The surface of zebrafish 8-oxo-dGDP phosphatase NUDT18 covered by the binder comprised a helix and an adjacent β-strand, bordered by loops and by the C-terminal segment of the chain.

Target sequence: MDSQSSILEENLEKILRGEGLEFDSVAEQVDPVTLRKNVCYIVGAVIFNSKEEVLMVQEAKRECYGRWYLPAGRMEECESILEALQREVREEAGIDCQPITLLLVQEQGPRWVRFIFLAEETGGSLKTTAEADDESLQAHWWDRKSPLPLRAHDILSLIDAGLKYRRNPWFPVTQPVDFPCHVVCQRLFLTFISSRADADDRLWLLMSNNNTSHHPRLPIVVSFRTYISKAVSKLIEDCMPSSYISVHIRGILGVQHNGRIPGKTDGICFNTLVLLENTEEGAEIGSPPSLETDCYRWQEVTNQGLKAKIIERIKDGSVLPFQSL

Starting minibinder sequence: SEKVRITITVEGSPEEIREFLKRVEEIAKRLGLFVLVYREGNRVEIEIRGDPEEVKKLAEEILRIARELGLKVEVEIEEGS

Structure prediction before any mutation:
Amino acid sequence: MDSQSSILEENLEKILRGEGLEFDSVAEQVDPVTLRKNVCYIVGAVIFNSKEEVLMVQEAKRECYGRWYLPAGRMEECESILEALQREVREEAGIDCQPITLLLVQEQGPRWVRFIFLAEETGGSLKTTAEADDESLQAHWWDRKSPLPLRAHDILSLIDAGLKYRRNPWFPVTQPVDFPCHVVCQRLFLTFISSRADADDRLWLLMSNNNTSHHPRLPIVVSFRTYISKAVSKLIEDCMPSSYISVHIRGILGVQHNGRIPGKTDGICFNTLVLLENTEEGAEIGSPPSLETDCYRWQEVTNQGLKAKIIERIKDGSVLPFQSL
Amino acid sequence: SEKVRITITVEGSPEEIREFLKRVEEIAKRLGLFVLVYREGNRVEIEIRGDPEEVKKLAEEILRIARELGLKVEVEIEEGS
């Protein structure tokens, strides 16, 4: 039995379950990011009571004074993403909460990320106007129908996503996992499916060639100047330059972050599911795009159970959404 | 080399987006242009890179297709990236 094949399959299963892997970048000299210096992470919560009313906070900040929004705020040093969420909900709404799942990850360039969670109330009591402070004026449960002066309307779709997930989850529970990372990057589950009417689908996965590594590795991409999600374009241009390639970022399989050592572990690794489509006629459906490099190789996924799981995630779109704003 | 990059953001219904992407992909294939598609629900970003004259032709066709389908479109052009 090939122990490297067994390790690869185990690692792929971990990523599919939303678990993490140790950060295995072979990145060149990339400086670590530092929270609140060159990256900004925001957490926000969608919390419903038994009447399906949503937790809202009234803003105390001058530029949006008196308007309403979801509990949300910036992550602070030495916090996990989950700790930041619980702190913000407590500070702004007076409510203790337990995160259920990420609903959406949003990004605005390489240095700004917002994590939206579905969570449930576990304690505390709504902040009243007598308790108003710099964090918020008060908190209320909103019936989602009554007029309410909102800070911004972007939260309406987030609330809808929370309702849909509560009623009929369409992707596995996905929460950030405790793994250090020094940059903001994607680990790519970069796939190609060859389909033929008279045969089972074949699945190919792009792997890094690392002659010094004991373990097969998925590609790591870093964006320096544009959206995080677009970092895959550089890899494709360099490795598959002459073909028309349609790249579909399906979403996030997992999020890795630790945050324990400022300036060293402030990064985030997104395990991202990406599908390549090549629309070449018949003869080209059977093979993935040609590679013009020896840095990567196509690896066929031959384990039938694993192949079926990955293809199902791709076709059903059962992944955490990743949105560039 | 003087490559031009155009980023086109389109919003619409799932059916409108599917038809839009099908037509863009067909034109891009005929012109031999590199195309990346980023899809998030009803929002799509299309990144096109290539020779300035060919990218301009594709961008004009994309805007025409978007107008025919009644889609909201934003276009950003960058040179030399």
């Amino acid at each position: 039995m090939d122990s490297q094949s067994s390790i690869l399959e185990e690692n792929l299963e971990k990523i599919l379950r939303g678990e993490g892997l140790e950060f295995d970048s072979v990145a060149e000299q990339v400086d670590p990011v530092t929270l609140r210096k060159n990256v900004c992470y925001i957490v926000g919560a969608v919390i419903f009571n038994s009447k399906e009313e949503v937790l809202m906070v009234q803003e105390a900040k001058r530029e949006c004074y008196g308007r309403w929004y979801l509990p949300a705020g910036r992550m602070e040093e030495c916090e996990s993403i989950l700790e930041a969420l619980q702190r913000e909900v407590r500070e702004e709404a007076g409510i203790d909460c337990q995160p259920i799942t990420l609903l959406l990850v949003q990004e605005q360039g390489p240095r700004w990320v917002r994590f939206i969670f579905l969570a449930e109330e576990t304690g505390g009591s709504l902040k009243t106007t007598a308790e108003a402070d710099d964090e918020s004026l008060q908190a209320h449960w909103w019936d989602r129908k009554s007029p309410l002066p909102l800070r911004a309307h972007d939260i309406l779709s987030l609330i809808d996503a929370g309702l849909k997930y509560r009623r009929n989850p369409w992707f596995p529970v996905t929460q950030p996992v405790d793994f250090p990372c020094h940059v903001v990057c994607q680990r790519l589950f970069l796939t190609f499916i060859s389909s033929r009417a008279d045969a089972d689908d074949r699945l190919w996965l792009l792997m890094s060639n690392n002659n010094t590594s004991h373990h097969p590795r998925l590609p790591i991409v870093v964006s320096f100047r544009t959206y995080i999600s677009k970092a895959v374009s550089k890899l494709i241009e360099d490795c598959m330059p002459s073909s028309y390639i349609s790249v579909h970022i399906r979403g996030i399989l997992g999020v890795q972050h630790n945050g324990r050592i400022p300036g060293k572990t402030d990064g985030i690794c997104f395990n991202t599911l990406v599908l390549l489509e090549n629309t070449e006629e018949g003869a080209e459906i059977g093979s993935p795009p040609s590679l013009e490099t020896d840095c990567y190789r196509w690896q066929e996924v031959t384990n039938q159970g694993l192949k079926a799981k990955i293809i199902e995630r791709i076709k059903d779109g059962s992944v955490l959404p990743f949105q560039s704003l | 080399s003087e490559k031009v990059r155009i980023t086109i953001t389109v919003e619409g219904s799932p059916e409108e987006i599917r038809e839009f992407l099908k037509r863009v992909e067909e034109i891009a294939k005929r012109l031999g242009l590199f195309v990346l598609v980023y899809r998030e629900g009803n929002r799509v970003e299309i990144e096109i890179r290539g020779d300035p004259e060919e990218v301009k032709k594709l961008a004009e066709e994309i805007l025409r297709i978007a107008r025919e389908l009644g889609l909201k479109v934003e276009v950003e052009i960058e040179e030399g990236s």

All structures and mutational effects described here were computed, and none was measured experimentally. Each variant was made from, and compared with, the working design, the best obtained up to that point. Residues numbered up to 81 belong to the binder, and higher numbers to the target.

## Variant 1

K29→T/V37→T/E45→M altered a loop and the second and third strands of the starting design, which could not be placed reliably on the target and so had no assignable contacts. The mutations were predicted to destabilize the complex. Placement remained uncertain, leaving no structural explanation, and they were discarded.

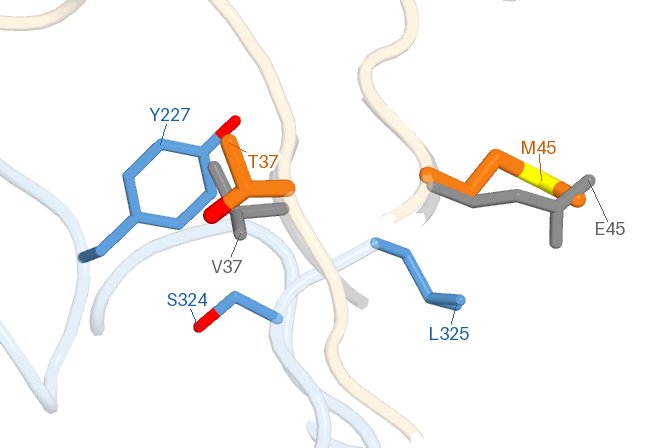
V37→T/E45→M near target Y227, S324 and L325, with the old binder superposed on the new pose (old side chains gray, new ones orange, target residues blue). Only one of the repeated predictions is pictured each time, with dashes for its possible hydrogen bonds; the text follows the consensus of the predictions, so the two can differ.

## Variant 2

E25→I/F34→N/Y38→N changed the first helix and replaced two aromatic residues of the second strand, again with no known contacts. This set was also predicted to be destabilizing. No credible binding mode emerged to account for the result, and the starting design was kept.

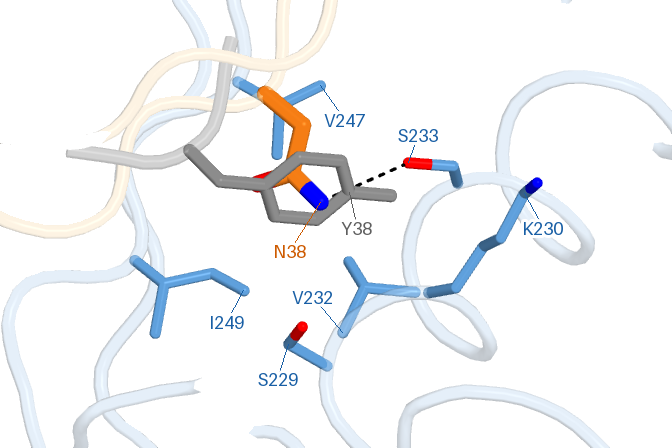
Y38→N among target S229, K230, V232, S233, V247 and I249.

## Variant 3

F34→W/L36→V/Y38→I replaced alternating residues along the second strand, whose partners were still undefined. The mutations were predicted to stabilize the complex greatly, and the variant became the working design.

The binder now adopted a well-defined position. W34 lay against target E237, V36 against S233 and I236, and I38 against S233, V247 and I249. Alternating side chains project from the same face of a strand, so these three probably formed a nonpolar ridge suited to the surface between the target's helix and strand. Their individual contributions were not separated.

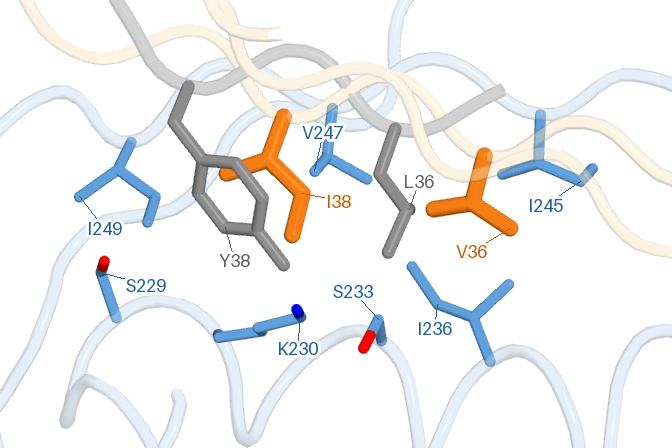
Y38→I/L36→V with target residues including S233, I236, V247 and I249.

## Variant 4

E79→V/G80→K/S81→E rewrote the binder's C-terminal tail, which had no persistent contact with the target. The predicted stability of the complex was essentially unchanged. Although some contacts rearranged elsewhere, the new tail was equally unengaged, which probably explained the neutral result. It was not retained.

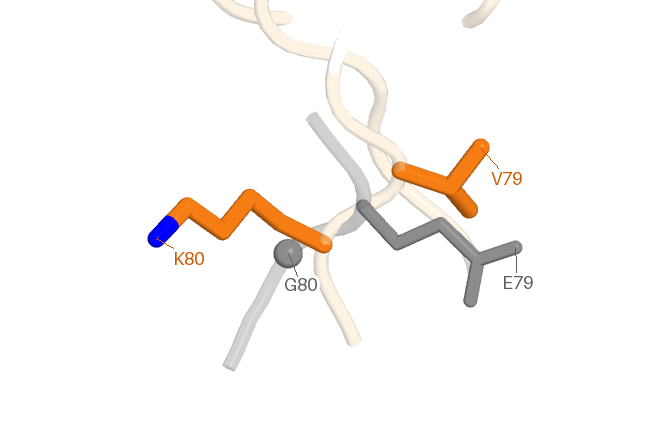
E79→V/G80→K, with no target residue near enough to be shown.

## Variant 5

E25→L/V36→I/I38→F removed a charge beside target Y244 and enlarged the residues touching S233 and I236 (V36) and S233, V247 and I249 (I38). A slight stabilization of the complex was predicted, and all three mutations were carried forward.

The binder shifted: L25 additionally reached target T279 and E280, I36 reached V247, and F38 reached K230 and V232. Binder R18 and K29 formed salt bridges with E281 and E280, respectively, while the R5–E237 salt bridge and the V35–S243 backbone hydrogen bond were lost. These losses may have offset much of the added packing.

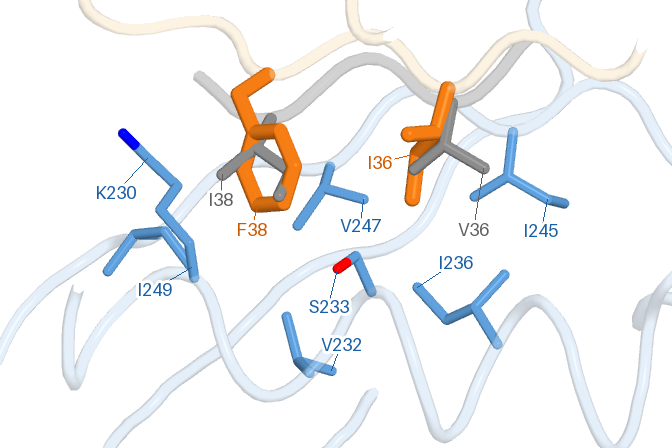
I38→F/V36→I with target residues including K230, V232, S233, I236 and V247.

## Variant 6

In L33→V/V35→L/I36→N, the outgoing L33 had hydrogen-bonded through its backbone to target Y244, V35 had rested on Y244, and I36 had contacted S233, I236 and V247. The combination was predicted to destabilize the complex severely and was dropped. The binder no longer had a reliable placement. A polar amide facing I236 and V247 was a plausible cause, although the other two mutations could have contributed.

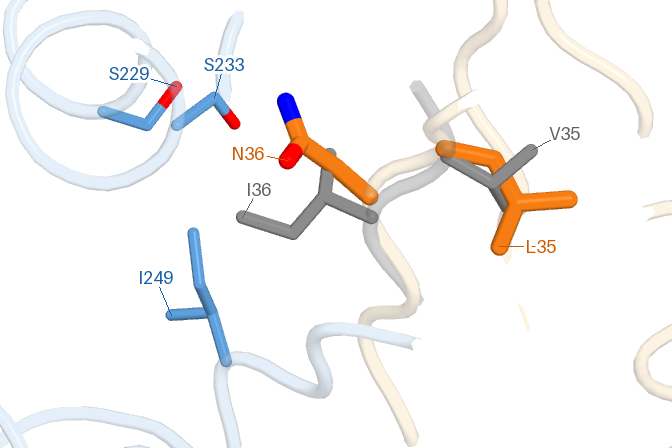
I36→N/V35→L with target S229, S233 and I249, the old binder superposed on the new pose.

## Variant 7

L25→E/E45→Y replaced the leucine touching target Y244, T279 and E280 and the glutamate that formed a salt bridge with K230. The pair was predicted to destabilize the complex and was not kept.

Y45 contacted target Y227 and K230 and hydrogen-bonded to the S324 backbone, while E25 retained Y244 and T279 but not E280. Binder R5 regained its salt bridge, R18 lost its own, and K29 lost packing against Y244 and E280. The tyrosine's new contacts apparently did not make up for those surrendered.

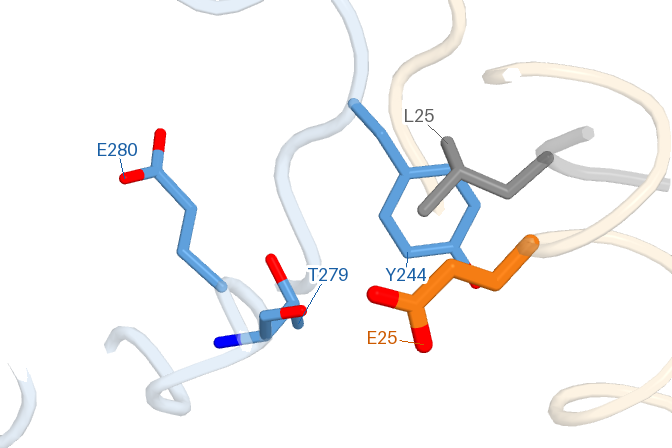
L25→E beside target Y244, T279 and E280.

## Variant 8

T7→E/L25→E/E47→V combined the same replacement of L25 with mutations at T7, which had no lasting target contact, and E47, which grazed S233. Here the predicted destabilization was large, and the working design stood.

Neither E7 nor V47 engaged the target. E25 touched Y244 and hydrogen-bonded to T279, and V35 gained backbone hydrogen bonds, whereas the K29–E280, L33–Y244 and V37–S246 contacts disappeared. This mixed exchange did not clearly explain the size of the effect.

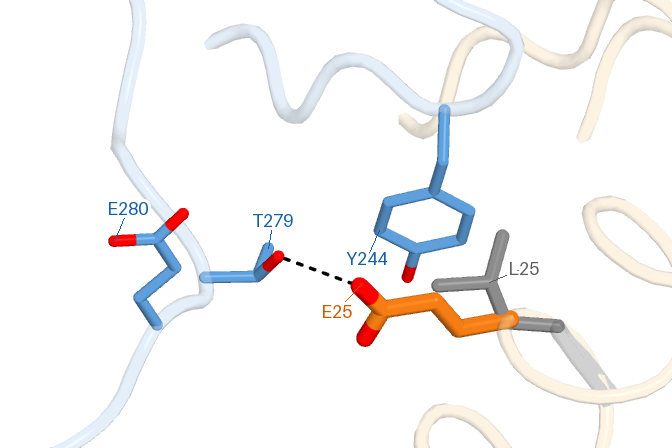
L25→E with target Y244, T279 and E280.

## Variant 9

L25→E/F38→I/E45→W again replaced L25, along with F38, which spanned target K230, V232, S233, V247 and I249, and E45, the salt-bridge partner of K230. These mutations were predicted to stabilize the complex and entered the working design.

The binder shifted again. I38 kept the phenylalanine's partners except K230, and W45 lay against Y227, K230 and S324. E25 touched Y244 and T279, and the R5–E237 salt bridge returned as those to E280 and E281 were lost. Because variant 7 also carried E25, the difference between the two arose at positions 38 and 45. A broad indole beside a compact isoleucine may have fitted around K230 better than two neighboring aromatic residues.

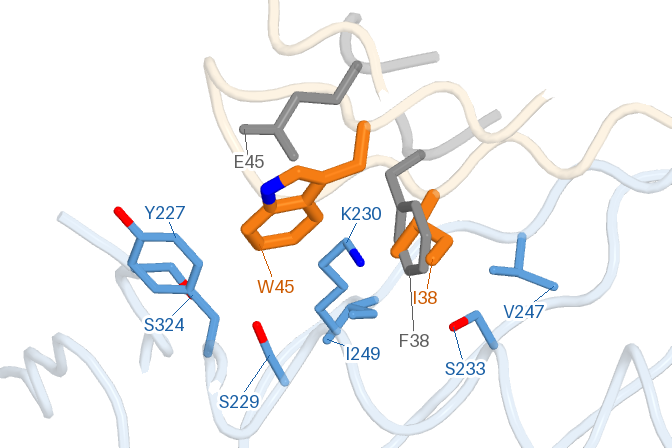
F38→I/E45→W with target residues including Y227, K230, V247, I249 and S324.

## Variant 10

K29→R/I36→V changed a lysine that touched target Y244 and hydrogen-bonded to T279, and an isoleucine lying against I236 and E237. The complex was predicted to be neither stabilized nor destabilized appreciably, and the variant was set aside. R29 contacted Y244 and T279 without the hydrogen bonds, and V36 contacted S233 and I236. Both conservative replacements seemed to preserve the main packing.

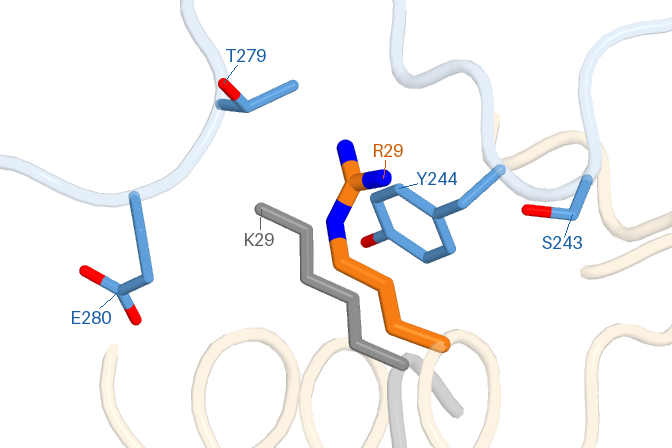
K29→R near target S243, Y244, T279 and E280.

## Variant 11

W34→Y/I38→W/W45→E altered the residues covering target E237 (W34), V232, S233, V247 and I249 (I38), and Y227, K230 and S324 (W45). Strong destabilization of the complex was predicted, and the mutations were rejected. No dependable binding mode remained. Tryptophan may have been too bulky at position 38, and glutamate lacked the aromatic surface of W45, but no single cause was isolated.

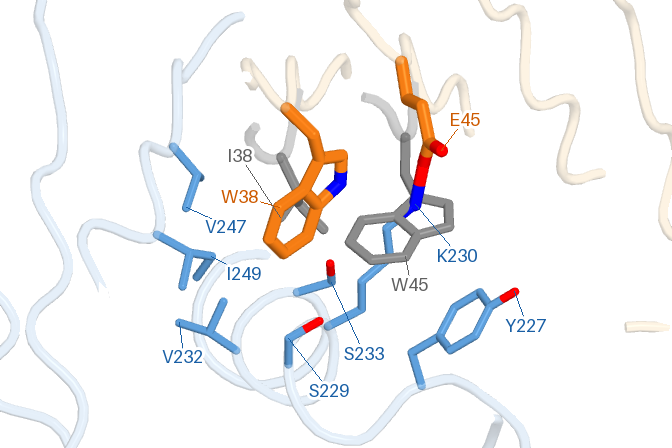
I38→W/W45→E with target residues including Y227, K230, V232, V247 and I249.

## Variant 12

I38→F/E40→T/W45→Y revisited two of those packing positions and changed E40, which hydrogen-bonded to target S229 and S324, touched I249, F322 and Q323, and sat near the like-charged E107. This variant was predicted to destabilize the complex greatly and was not pursued.

Y45 kept the tryptophan's partners, but F38 lost I249, and T40 made only a hydrogen bond to the F322 backbone. Threonine was probably too short to reproduce the glutamate's network. The F38/Y45 pairing, also present in variant 7, may have added to the penalty.

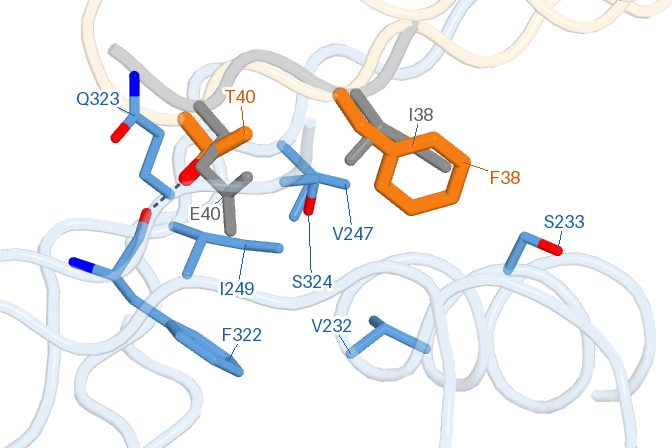
E40→T/I38→F with target residues including V247, I249, F322, Q323 and S324.

## Variant 13

G80→E added a charge at a tail position with no regular target partner. It left the predicted stability of the complex about the same and was not adopted. E80 also made no lasting contact, consistent with variant 4 and with a tail lying outside the interface.

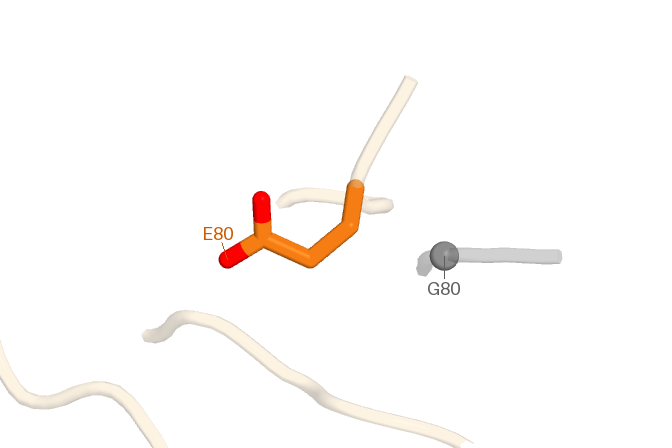
G80→E, with the old binder superposed on the new pose and no target residue within range.

## Variant 14

R30→G/G32→P/I36→V changed R30, which had no sustained target contact, G32, which brushed S243, and I36, which touched I236 and E237. The set was predicted to stabilize the complex and was carried forward.

Neither G30 nor P32 engaged the target, and V36 retained only I236. Binder W34, however, gained packing against I236 and P241 and a hydrogen bond to the M240 backbone, while the E40–F322 and R43–L325 contacts were lost. Glycine permits unusual backbone angles and proline restricts them, so a reshaped loop may have seated W34 more closely. I36→V had appeared in the neutral variant 10, hinting at a role for the loop without establishing it.

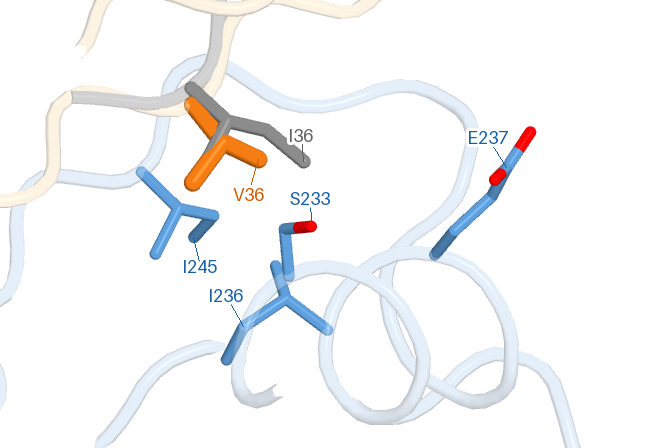
I36→V beside target S233, I236, E237 and I245.

## Variant 15

K29→N shortened and neutralized a residue that lay against target Y244 and T279 and hydrogen-bonded to the T279 backbone. No appreciable change in complex stability was predicted, and lysine was retained. N29 kept Y244, touched E281 and hydrogen-bonded to the E281 backbone, apparently trading one loop contact for a comparable one.

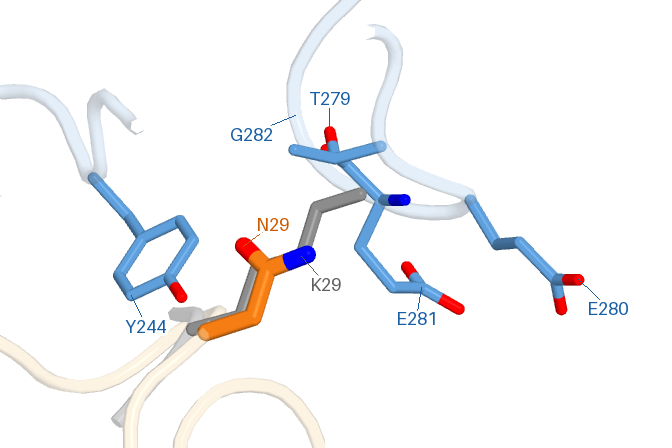
K29→N near target Y244, T279, E280, E281 and G282.

## Final design and interface preferences

Variant 14 was the best design overall. It differed from the start by R30→G/G32→P/F34→W/L36→V/Y38→I/E45→W and was predicted to form a far more stable complex, with a confidently modelled interface.

Final sequence: SEKVRITITVEGSPEEIREFLKRVEEIAKGLPLWVVVIREGNRVWIEIRGDPEEVKKLAEEILRIARELGLKVEVEIEEGS

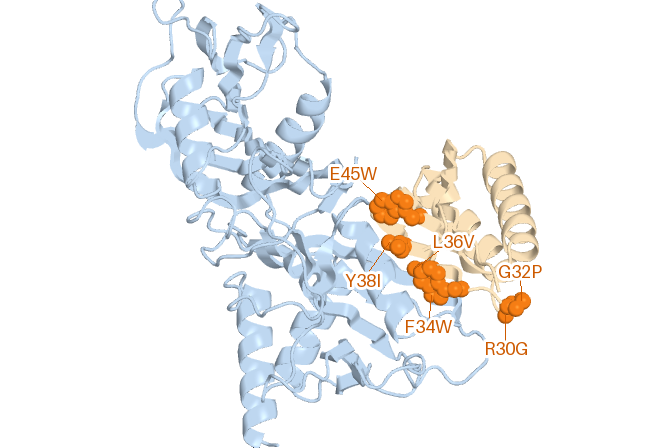
The final complex, with the target in pale blue, the binder in pale orange and side chains that differ from the start as orange spheres.

The predictions favored a binder that paired its second strand with the target's strand, through backbone hydrogen bonds from V35, V37 and R39 to S243, I245, V247 and I249. The preferred side chains were tryptophan at 34 against I236, E237 and P241, valine or isoleucine at 36 against I236, and isoleucine at 38 among V232, S233, V247 and I249. Beside this ridge, glutamate at 40 hydrogen-bonded to S229 and S324, and tryptophan at 45 covered Y227 and K230. At the edges, binder R5 and R49 paired with E237, E47 paired with K230, and residues 25, 28 and 29 surrounded Y244.

Position 29 accepted lysine, arginine or asparagine, and the tail mattered little. Most other preferences were inferred from combined mutations. With that caveat, the predictions favored keeping the ridge nonpolar and avoiding asparagine at 36, tryptophan at 38, a short side chain at 40, and phenylalanine at 38 together with tyrosine at 45.